Notes on a minibinder against a DUF3263 domain-containing protein

The target is a DUF3263 domain-containing protein from Trueperella, and the sequence shown may be one domain of it.

Target sequence: MTELERTILRIERGWWHLGATRDQAIRGELGMSPSKYYMLLSRMLDSERVWRADPVLVDRLRRLREGRLAERRSGEE

Starting binder, 89 residues: MSEFKKKFLEAVEDLIRQEERAGNEKIADTLRELYDEVFNGEATKEKVEERFEALVSNGASYDLGLALADLHLRLSSEEGFFDENFFNQ

In silico complex, binder last:
Amino acid sequence: MTELERTILRIERGWWHLGATRDQAIRGELGMSPSKYYMLLSRMLDSERVWRADPVLVDRLRRLREGRLAERRSGEE
Amino acid sequence: MSEFKKKFLEAVEDLIRQEERAGNEKIADTLRELYDEVFNGEATKEKVEERFEALVSNGASYDLGLALADLHLRLSSEEGFFDENFFNQ
């Protein structure tokens, strides 16, 4: 797992302890755009190698991502 | 249109409805623009990234941002919609 990937997981584990928004932590720690960060994170969430590094966090984030997309399937009027 | 494109647009439409229910009109408007651009075949990597940045800047929730990133990556992978090899060369 790359240093970049480790930093992203560290942000996801505890950005709220930094007293900032997640966006501010991303810019402060990585200096990247939020869109790039979320794309990297989403790719990381599909990696078994990354999952093995932190299964609890990855499972939680996978559910969060999938829960948002899955709920639209019950689209009632 | 392709089966993936249909599923992508359905996902964006549901996100629009979710944001409308939450009262997030600017976010919903930006998602509609994204929907139209993808539907019409006019979306570019740059336009989609601009829409995504606008959503985040307008206070899109984390789960929305992550869901959109997943949808964006799947669109790029499935149809070659964004020619990332050309972009990265």

Every structure and every outcome below was computed, not measured: the effect of each swap on binding was judged from a predicted model of the complex and how good its interface looked.

The first step made three swaps in the starting binder: E42K in a loop, and G65Y and R74E in helix 4. E42 and R74 had no steady contact with the target, and G65 only grazed the target's Y38. The predicted effect of the set was negative, so the starting binder stayed the running best. The model did not settle on a trustworthy placement, so there are no new contacts to read. One possible reason is that a large tyrosine was hard to fit where glycine had been, but the three swaps were not separated.

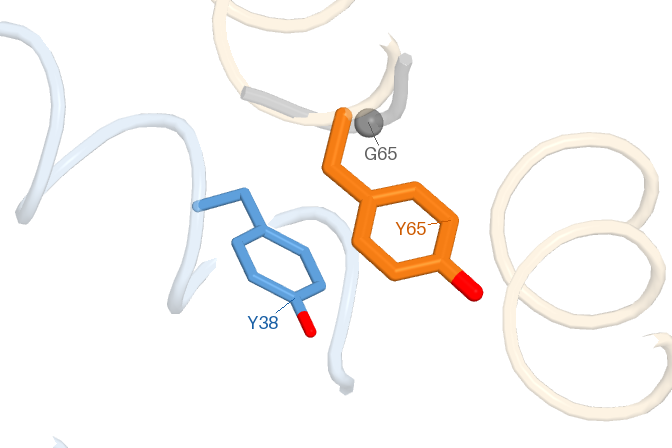
Close-up of G65Y, with the old side chain in gray, the new one in orange and the target's Y38 in blue. Dashes in these pictures mark polar contacts in a single prediction; the discussion ignores those that don't recur across predictions.

The next step combined D14Q and L15S in helix 1 with L73P in helix 4. In the running best, D14 lay against the target's R72, L15 against R68, and L73 against M39, S42 and R43. Together the swaps had a negative predicted effect, and the running best was kept. Again the complex was not placed with confidence. Proline fits poorly inside a helix, and serine gives up leucine's greasy surface, so either may have contributed; the step cannot say which.

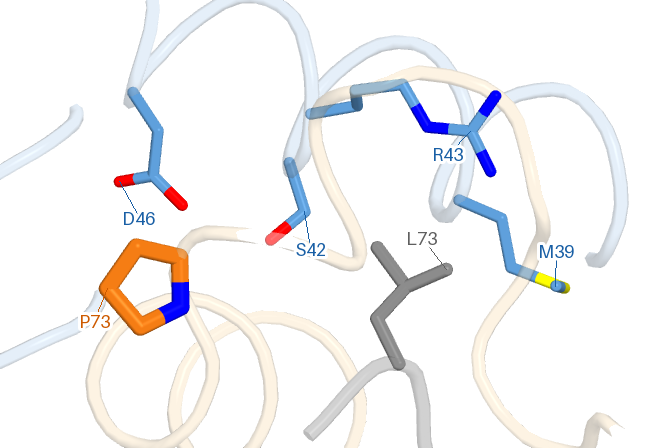
Close-up of L73P, with the variant laid onto the earlier design's pose and the target's M39, S42, R43 and D46 drawn.

Then came a single swap, Y62L, in helix 4. Y62 was a busy residue: it hydrogen-bonded to the target's E12 and also packed against E12, R22, Y38, L41, L61 and L64. The predicted effect was strongly positive, and Y62L was carried forward into a new running best. The new L62 touched only R22 and L64. Elsewhere the binder's L66 reached L61 and its F86 reached K36, while F52 lost S35 and Y38. A count of contacts would not have foretold this. Perhaps the smaller, wholly nonpolar side chain eased crowding and let its neighbors settle.

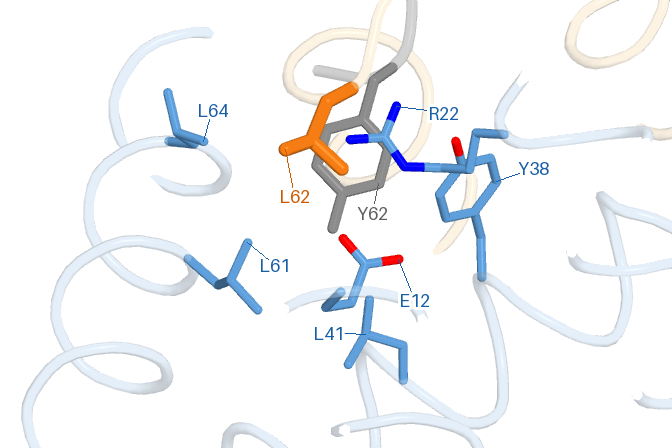
Close-up of Y62L, with the target's E12, R22, Y38, L41, L61 and L64 drawn.

With leucine now at 62, the next step tried L62P together with S77P, both in helix 4. L62 packed against the target's R22 and L64; S77 had no steady contact. The predicted effect was strongly negative, and the running best did not change. No reliable placement came out of the model. Two prolines in one helix probably disturbed its shape, though which of them did more harm is unknown.

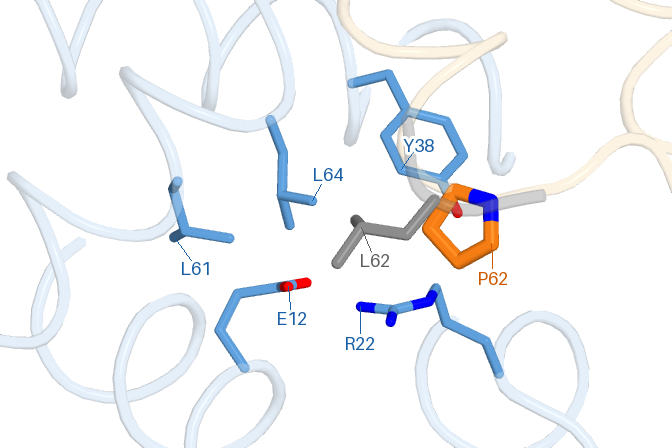
Close-up of L62P, with the target's E12, R22, Y38, L61 and L64 drawn.

Position 62 was tested again with L62F, paired with L73G in the same helix. L62 still touched R22 and L64, and L73 lay against the target's M39 and S42. This pair had a negative predicted effect, and both leucines stayed. F62 recovered the wide set of packing contacts that tyrosine had made, on E12, R22, Y38, L41, L61 and L64. G73, however, touched nothing steadily, and the binder's F86 and F87 lost K36 and L40. The likeliest reading is that glycine gave up useful nonpolar surface, and that a ring at 62 did not make up for it.

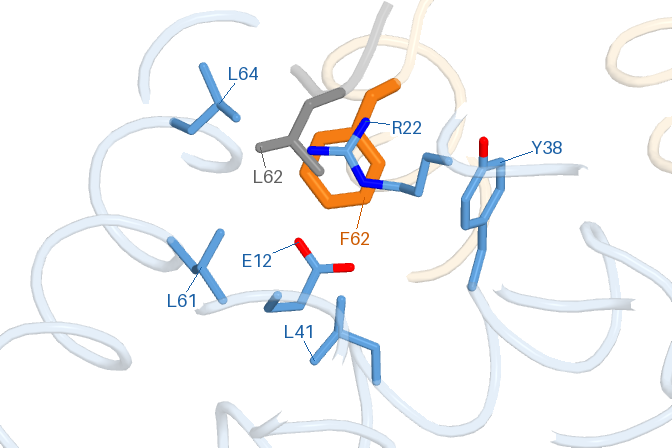
Close-up of L62F, with the target's E12, R22, Y38, L41, L61 and L64 drawn.

V56A, in helix 3, was made alone. V56 packed against the target's P34, S35 and Y38. The predicted effect was negative, and valine was kept. A56 still touched the same three residues, but farther away the binder's F86 lost K36 and F87 lost L40 and R43. Alanine is smaller than valine, so it probably filled the space less well; how that reached the distant phenylalanines is not clear from the contacts.

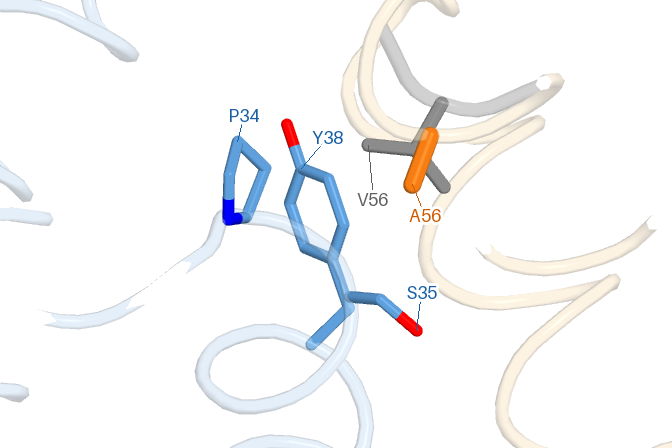
Close-up of V56A, with the target's P34, S35 and Y38 drawn.

The following step joined three swaps: L15Y in helix 1, D70Y in helix 4 and F86R in helix 5. L15 only brushed the target's R68, D70 packed against R65 and L69, and F86 lay on K36 and M39. The predicted effect was strongly negative, so all three were dropped. The model found no dependable placement. D70Y removed a negative charge beside the target's R65, and F86R put a positive charge near K36, so unfavorable charge is a reasonable suspect, without proof for either swap alone.

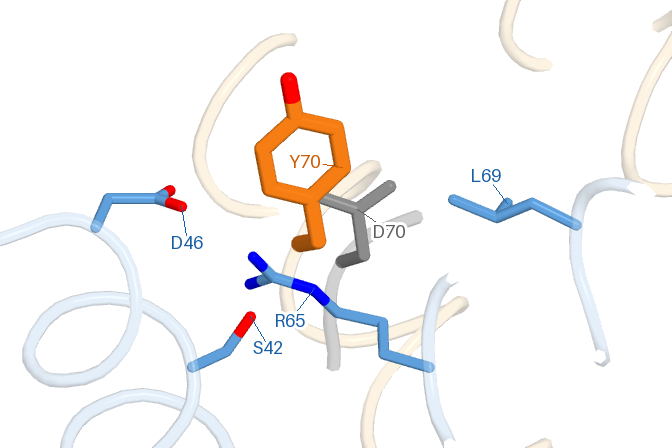
Close-up of D70Y, with the target's S42, D46, R65 and L69 drawn.

Two more swaps were K7Y in helix 1 and S61R in the loop before helix 4. K7 had no steady contact, while S61 lightly touched the target's R68. Their predicted effect was strongly negative, and the running best stood. Y7 still touched nothing. R61 sat close to R68, like charge facing like, and the binder's L66, F86 and F87 lost L61, K36 and L40 in turn. Repulsion between the two arginines is a likely part of the cause.

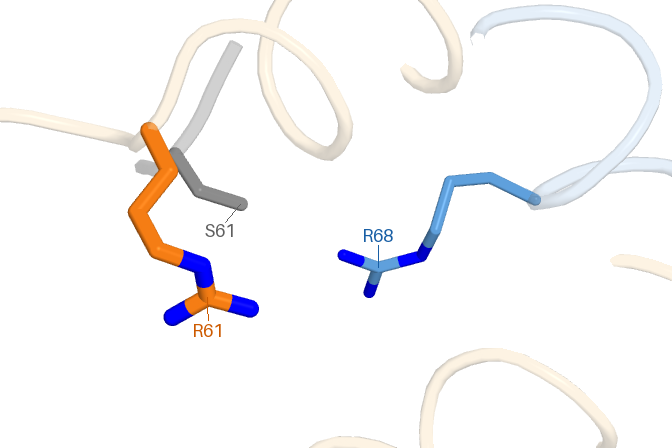
Close-up of S61R, with the target's R68 drawn.

Next were L15F in helix 1 and A67V and L73M in helix 4. L15 just reached the target's R68, A67 packed against R68 and L69, and L73 against M39 and S42. The predicted effect was strongly negative, and none was carried forward. The complex could not be placed with confidence. All three new side chains were nonpolar, so lost greasiness is not the explanation; the bulkier valine may have crowded the spot where A67 fitted, but the step does not isolate it.

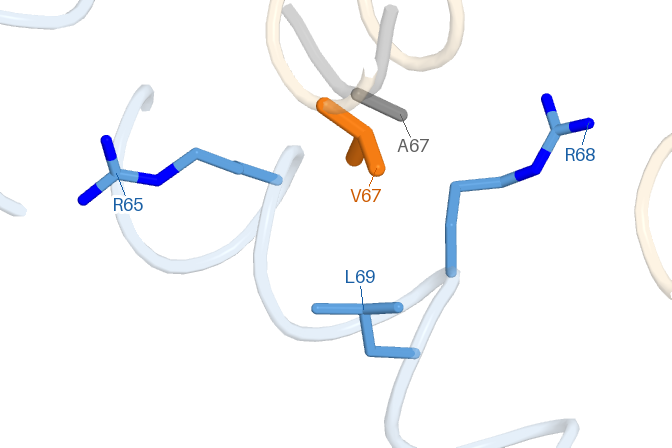
Close-up of A67V, with the target's R65, R68 and L69 drawn.

L66F and L73V, both in helix 4, were then tried together. L66 was well buried against the target's L41, L45, L61 and R65, and L73 touched M39 and S42. The predicted effect was once more strongly negative, so both leucines remained. No trustworthy placement emerged. Phenylalanine is bulkier than leucine and may not have fitted among those side chains, though L73V could share the blame.

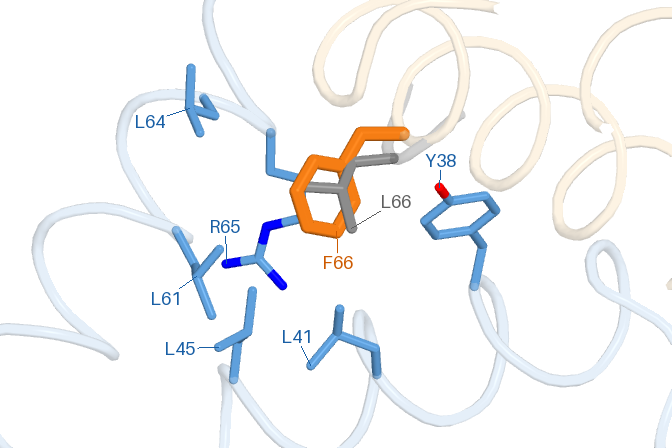
Close-up of L66F, with the target's Y38, L41, L45, L61, L64 and R65 drawn.

The next step had three swaps: A43L in a loop, G65F in helix 4 and F86W in helix 5. A43 had no steady contact, G65 only skimmed the target's Y38, and F86 packed against K36 and M39. Here the predicted effect was strongly positive, and all three swaps entered the running best. L43 still touched nothing, F65 packed against Y38, and W86 lay on S35 and M39. The binder's F52 also gained P34, S35 and Y38, while V56 let go of S35 and Y38. More aromatic surface against Y38 and M39 probably helped, but the share of each swap is unknown.

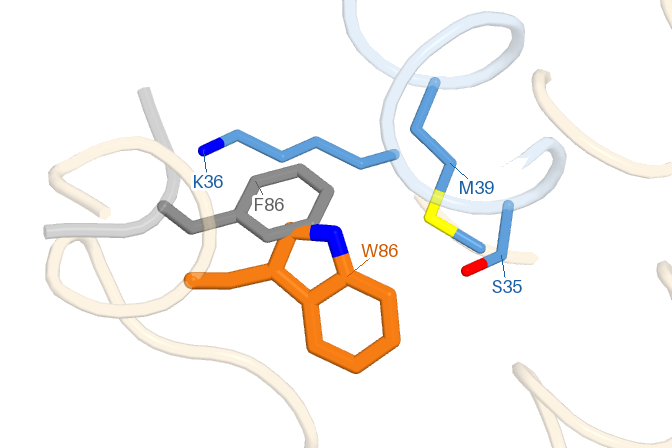
Close-up of F86W, with the target's S35, K36 and M39 drawn.

L15F returned in the new background, this time with Q89N at the end of the chain. L15 packed against the target's R68, and the backbone of Q89 hydrogen-bonded to K36. The predicted effect was neutral, and the running best was left as it was. F15 still packed against R68, and N89 kept its backbone bond to K36. That bond does not rely on the side chain, which may be why Q89N mattered so little.

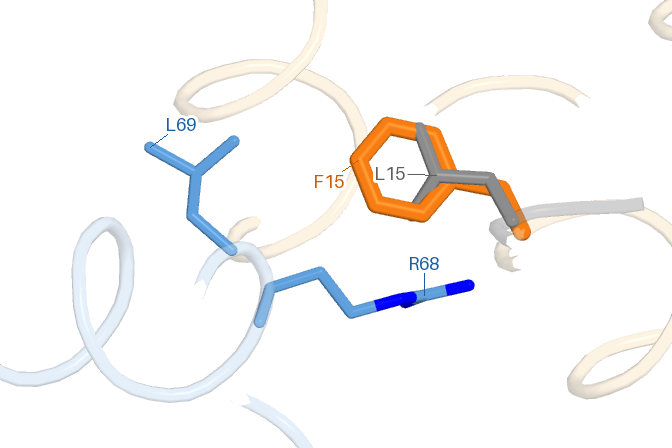
Close-up of L15F, with the target's R68 and L69 drawn.

The next pair was V56R in helix 3 and F65I in helix 4. V56 packed against the target's D23 and P34, and F65 against Y38. The predicted effect was strongly negative, and V56 and F65 were retained. R56 gained a salt bridge to D23 and a hydrogen bond to Y38, but it also came close to R22, a like charge. I65 still touched Y38, while the binder's F52 and E53 lost P34. New polar contacts evidently did not repay the cost; placing a charge in a nonpolar spot near R22 is one likely reason, and losing the aromatic ring at 65 may be another.

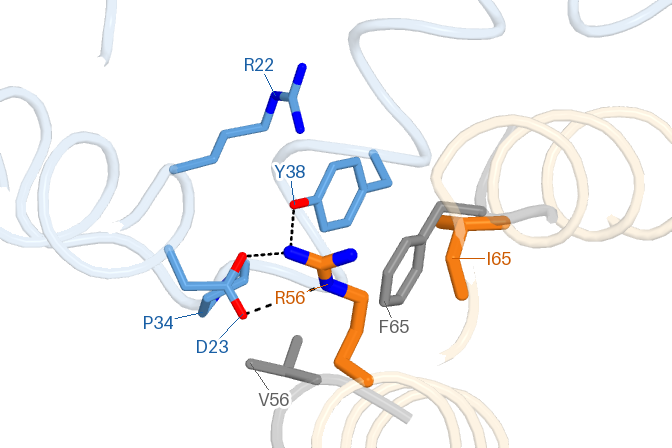
Close-up of V56R and F65I, with the target's R22, D23, P34 and Y38 drawn.

Then E53R in helix 3, L71E in helix 4 and F82H in a loop were combined. E53 made a salt bridge with the target's R27 and packed against P34, L71 packed against L69, and F82 against M39. The predicted effect was negative, and the three original residues stayed. R53 and H82 had no steady contact. The binder's new E71 kept L69 and gained a salt bridge with R72, yet E84 lost its salt bridge with R43. Reversing the charge opposite R27 is the clearest likely fault, although the swaps came as a group.

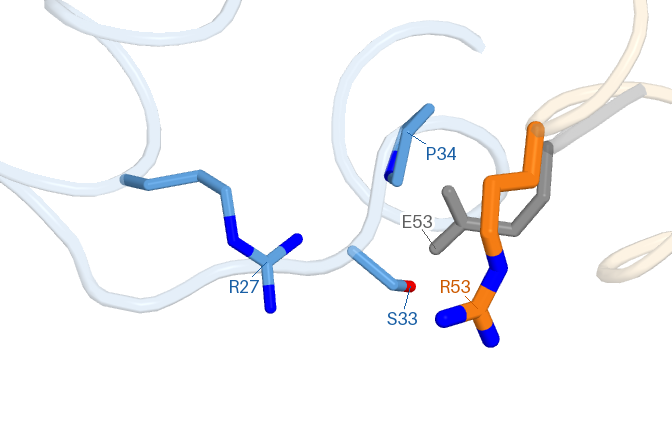
Close-up of E53R, with the target's R27, S33 and P34 drawn.

F82L tested that loop position by itself. F82 packed against the target's M39. The predicted effect was neutral, and F82 was kept. L82 had no steady contact, so the touch on M39 seems to have been worth little, perhaps because other nonpolar residues of the binder already covered M39.

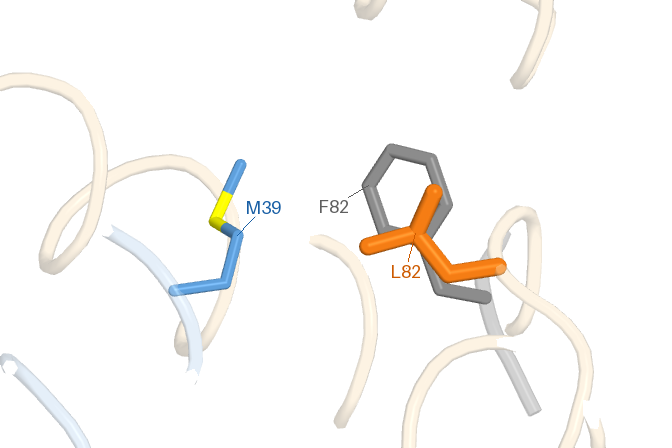
Close-up of F82L, with the target's M39 drawn.

Another pair was D14N in helix 1 and E49D in helix 3. D14 packed against the target's R72, and E49 barely reached S35. The predicted effect was positive, and both swaps were carried forward into the running best. N14 lost steady contact, D49 hydrogen-bonded to S35, and the backbone of F87 hydrogen-bonded to K36. The new bond to S35 is a plausible source of the gain, but D14N was not tested apart from it.

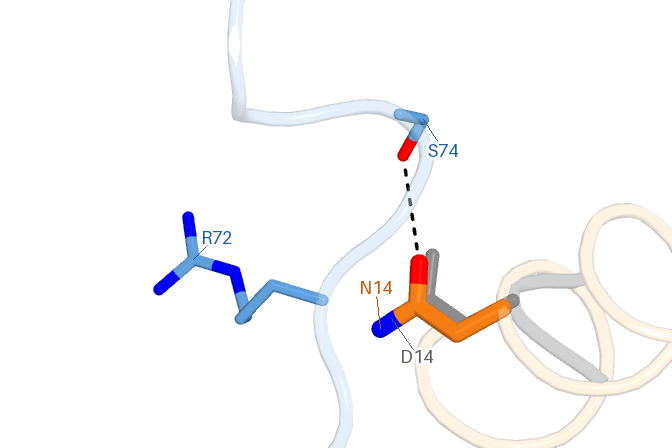
Close-up of D14N, with the target's R72 and S74 drawn.

D70P and L71Q, neighbors in helix 4, followed. D70 packed against the target's R65 and L69 and made a salt bridge with R65, despite lying near the like-charged D46; L71 packed against L69. The predicted effect was strongly negative, and neither swap was kept. P70 merely grazed S42, and Q71 touched nothing steadily. The binder's L73 lost M39 and S42, and E84 lost R43. Proline likely disturbed the helix as well as removing the charge that faced R65.

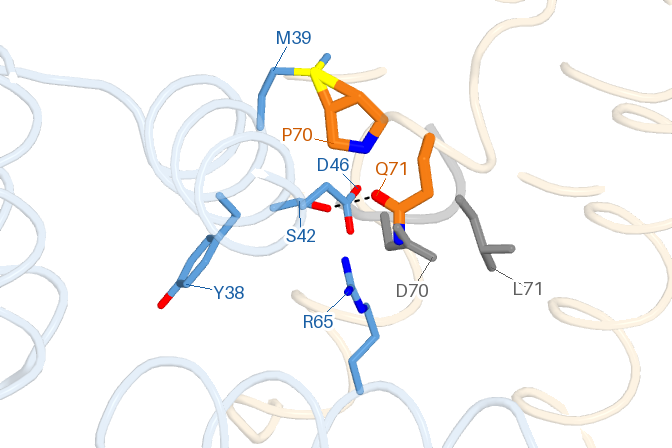
Close-up of D70P and L71Q, with the old binder laid onto the new pose and the target's Y38, M39, S42, D46 and R65 drawn.

The overall best is therefore the design that took in D14N and E49D, on top of Y62L, A43L, G65F and F86W. Its predicted improvement over the starting binder is large.

Final binder: MSEFKKKFLEAVENLIRQEERAGNEKIADTLRELYDEVFNGELTKEKVDERFEALVSNGASLDLFLALADLHLRLSSEEGFFDENWFNQ

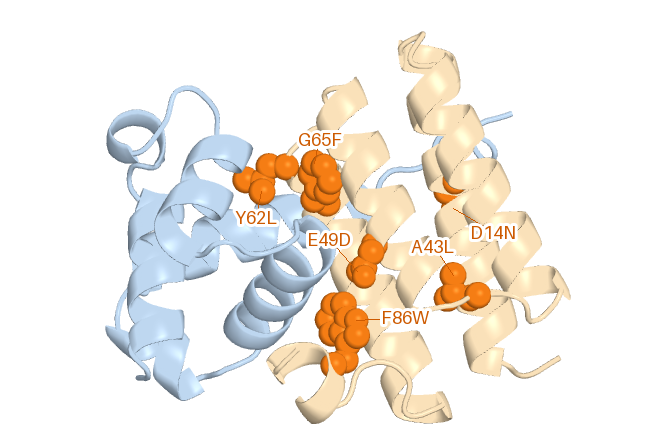
The whole final complex, with the target in pale blue, the binder in pale orange, and the side chains that differ from the start as orange spheres.

What does this target want from a binder? The predictions favor a nonpolar helix 4 lying along the target's M39, L41, L61 and L69, with L62, L66, A67, L71 and L73 of the binder in place. Leucine did better than tyrosine at 62, and phenylalanine there, tried alongside L73G, brought no gain. Every replacement of L73 was in a losing set, never alone, so keeping leucine is sensible but not proven. Around the target's P34, S35 and Y38, the predictions favor valine at 56, and aromatic side chains at 65 and 86, though tyrosine at 65 failed in company.

The target also shows many arginines. Acidic residues suit them: E19 and D63 face R68, E53 faces R27, D70 faces R65 and E84 faces R43. Of these, only E53 and D70 were tested, always with other swaps. Aspartate at 49 may add a useful bond to S35. What to avoid, on this evidence, is added positive charge near R22, K36 or R68, proline within helix 4, and extra bulk at 66 or 67, the last with more doubt. Positions 15, 82 and 89 look more forgiving. Contact counts alone are a poor guide: the swap at 62 gave up many contacts and was still predicted to bind better.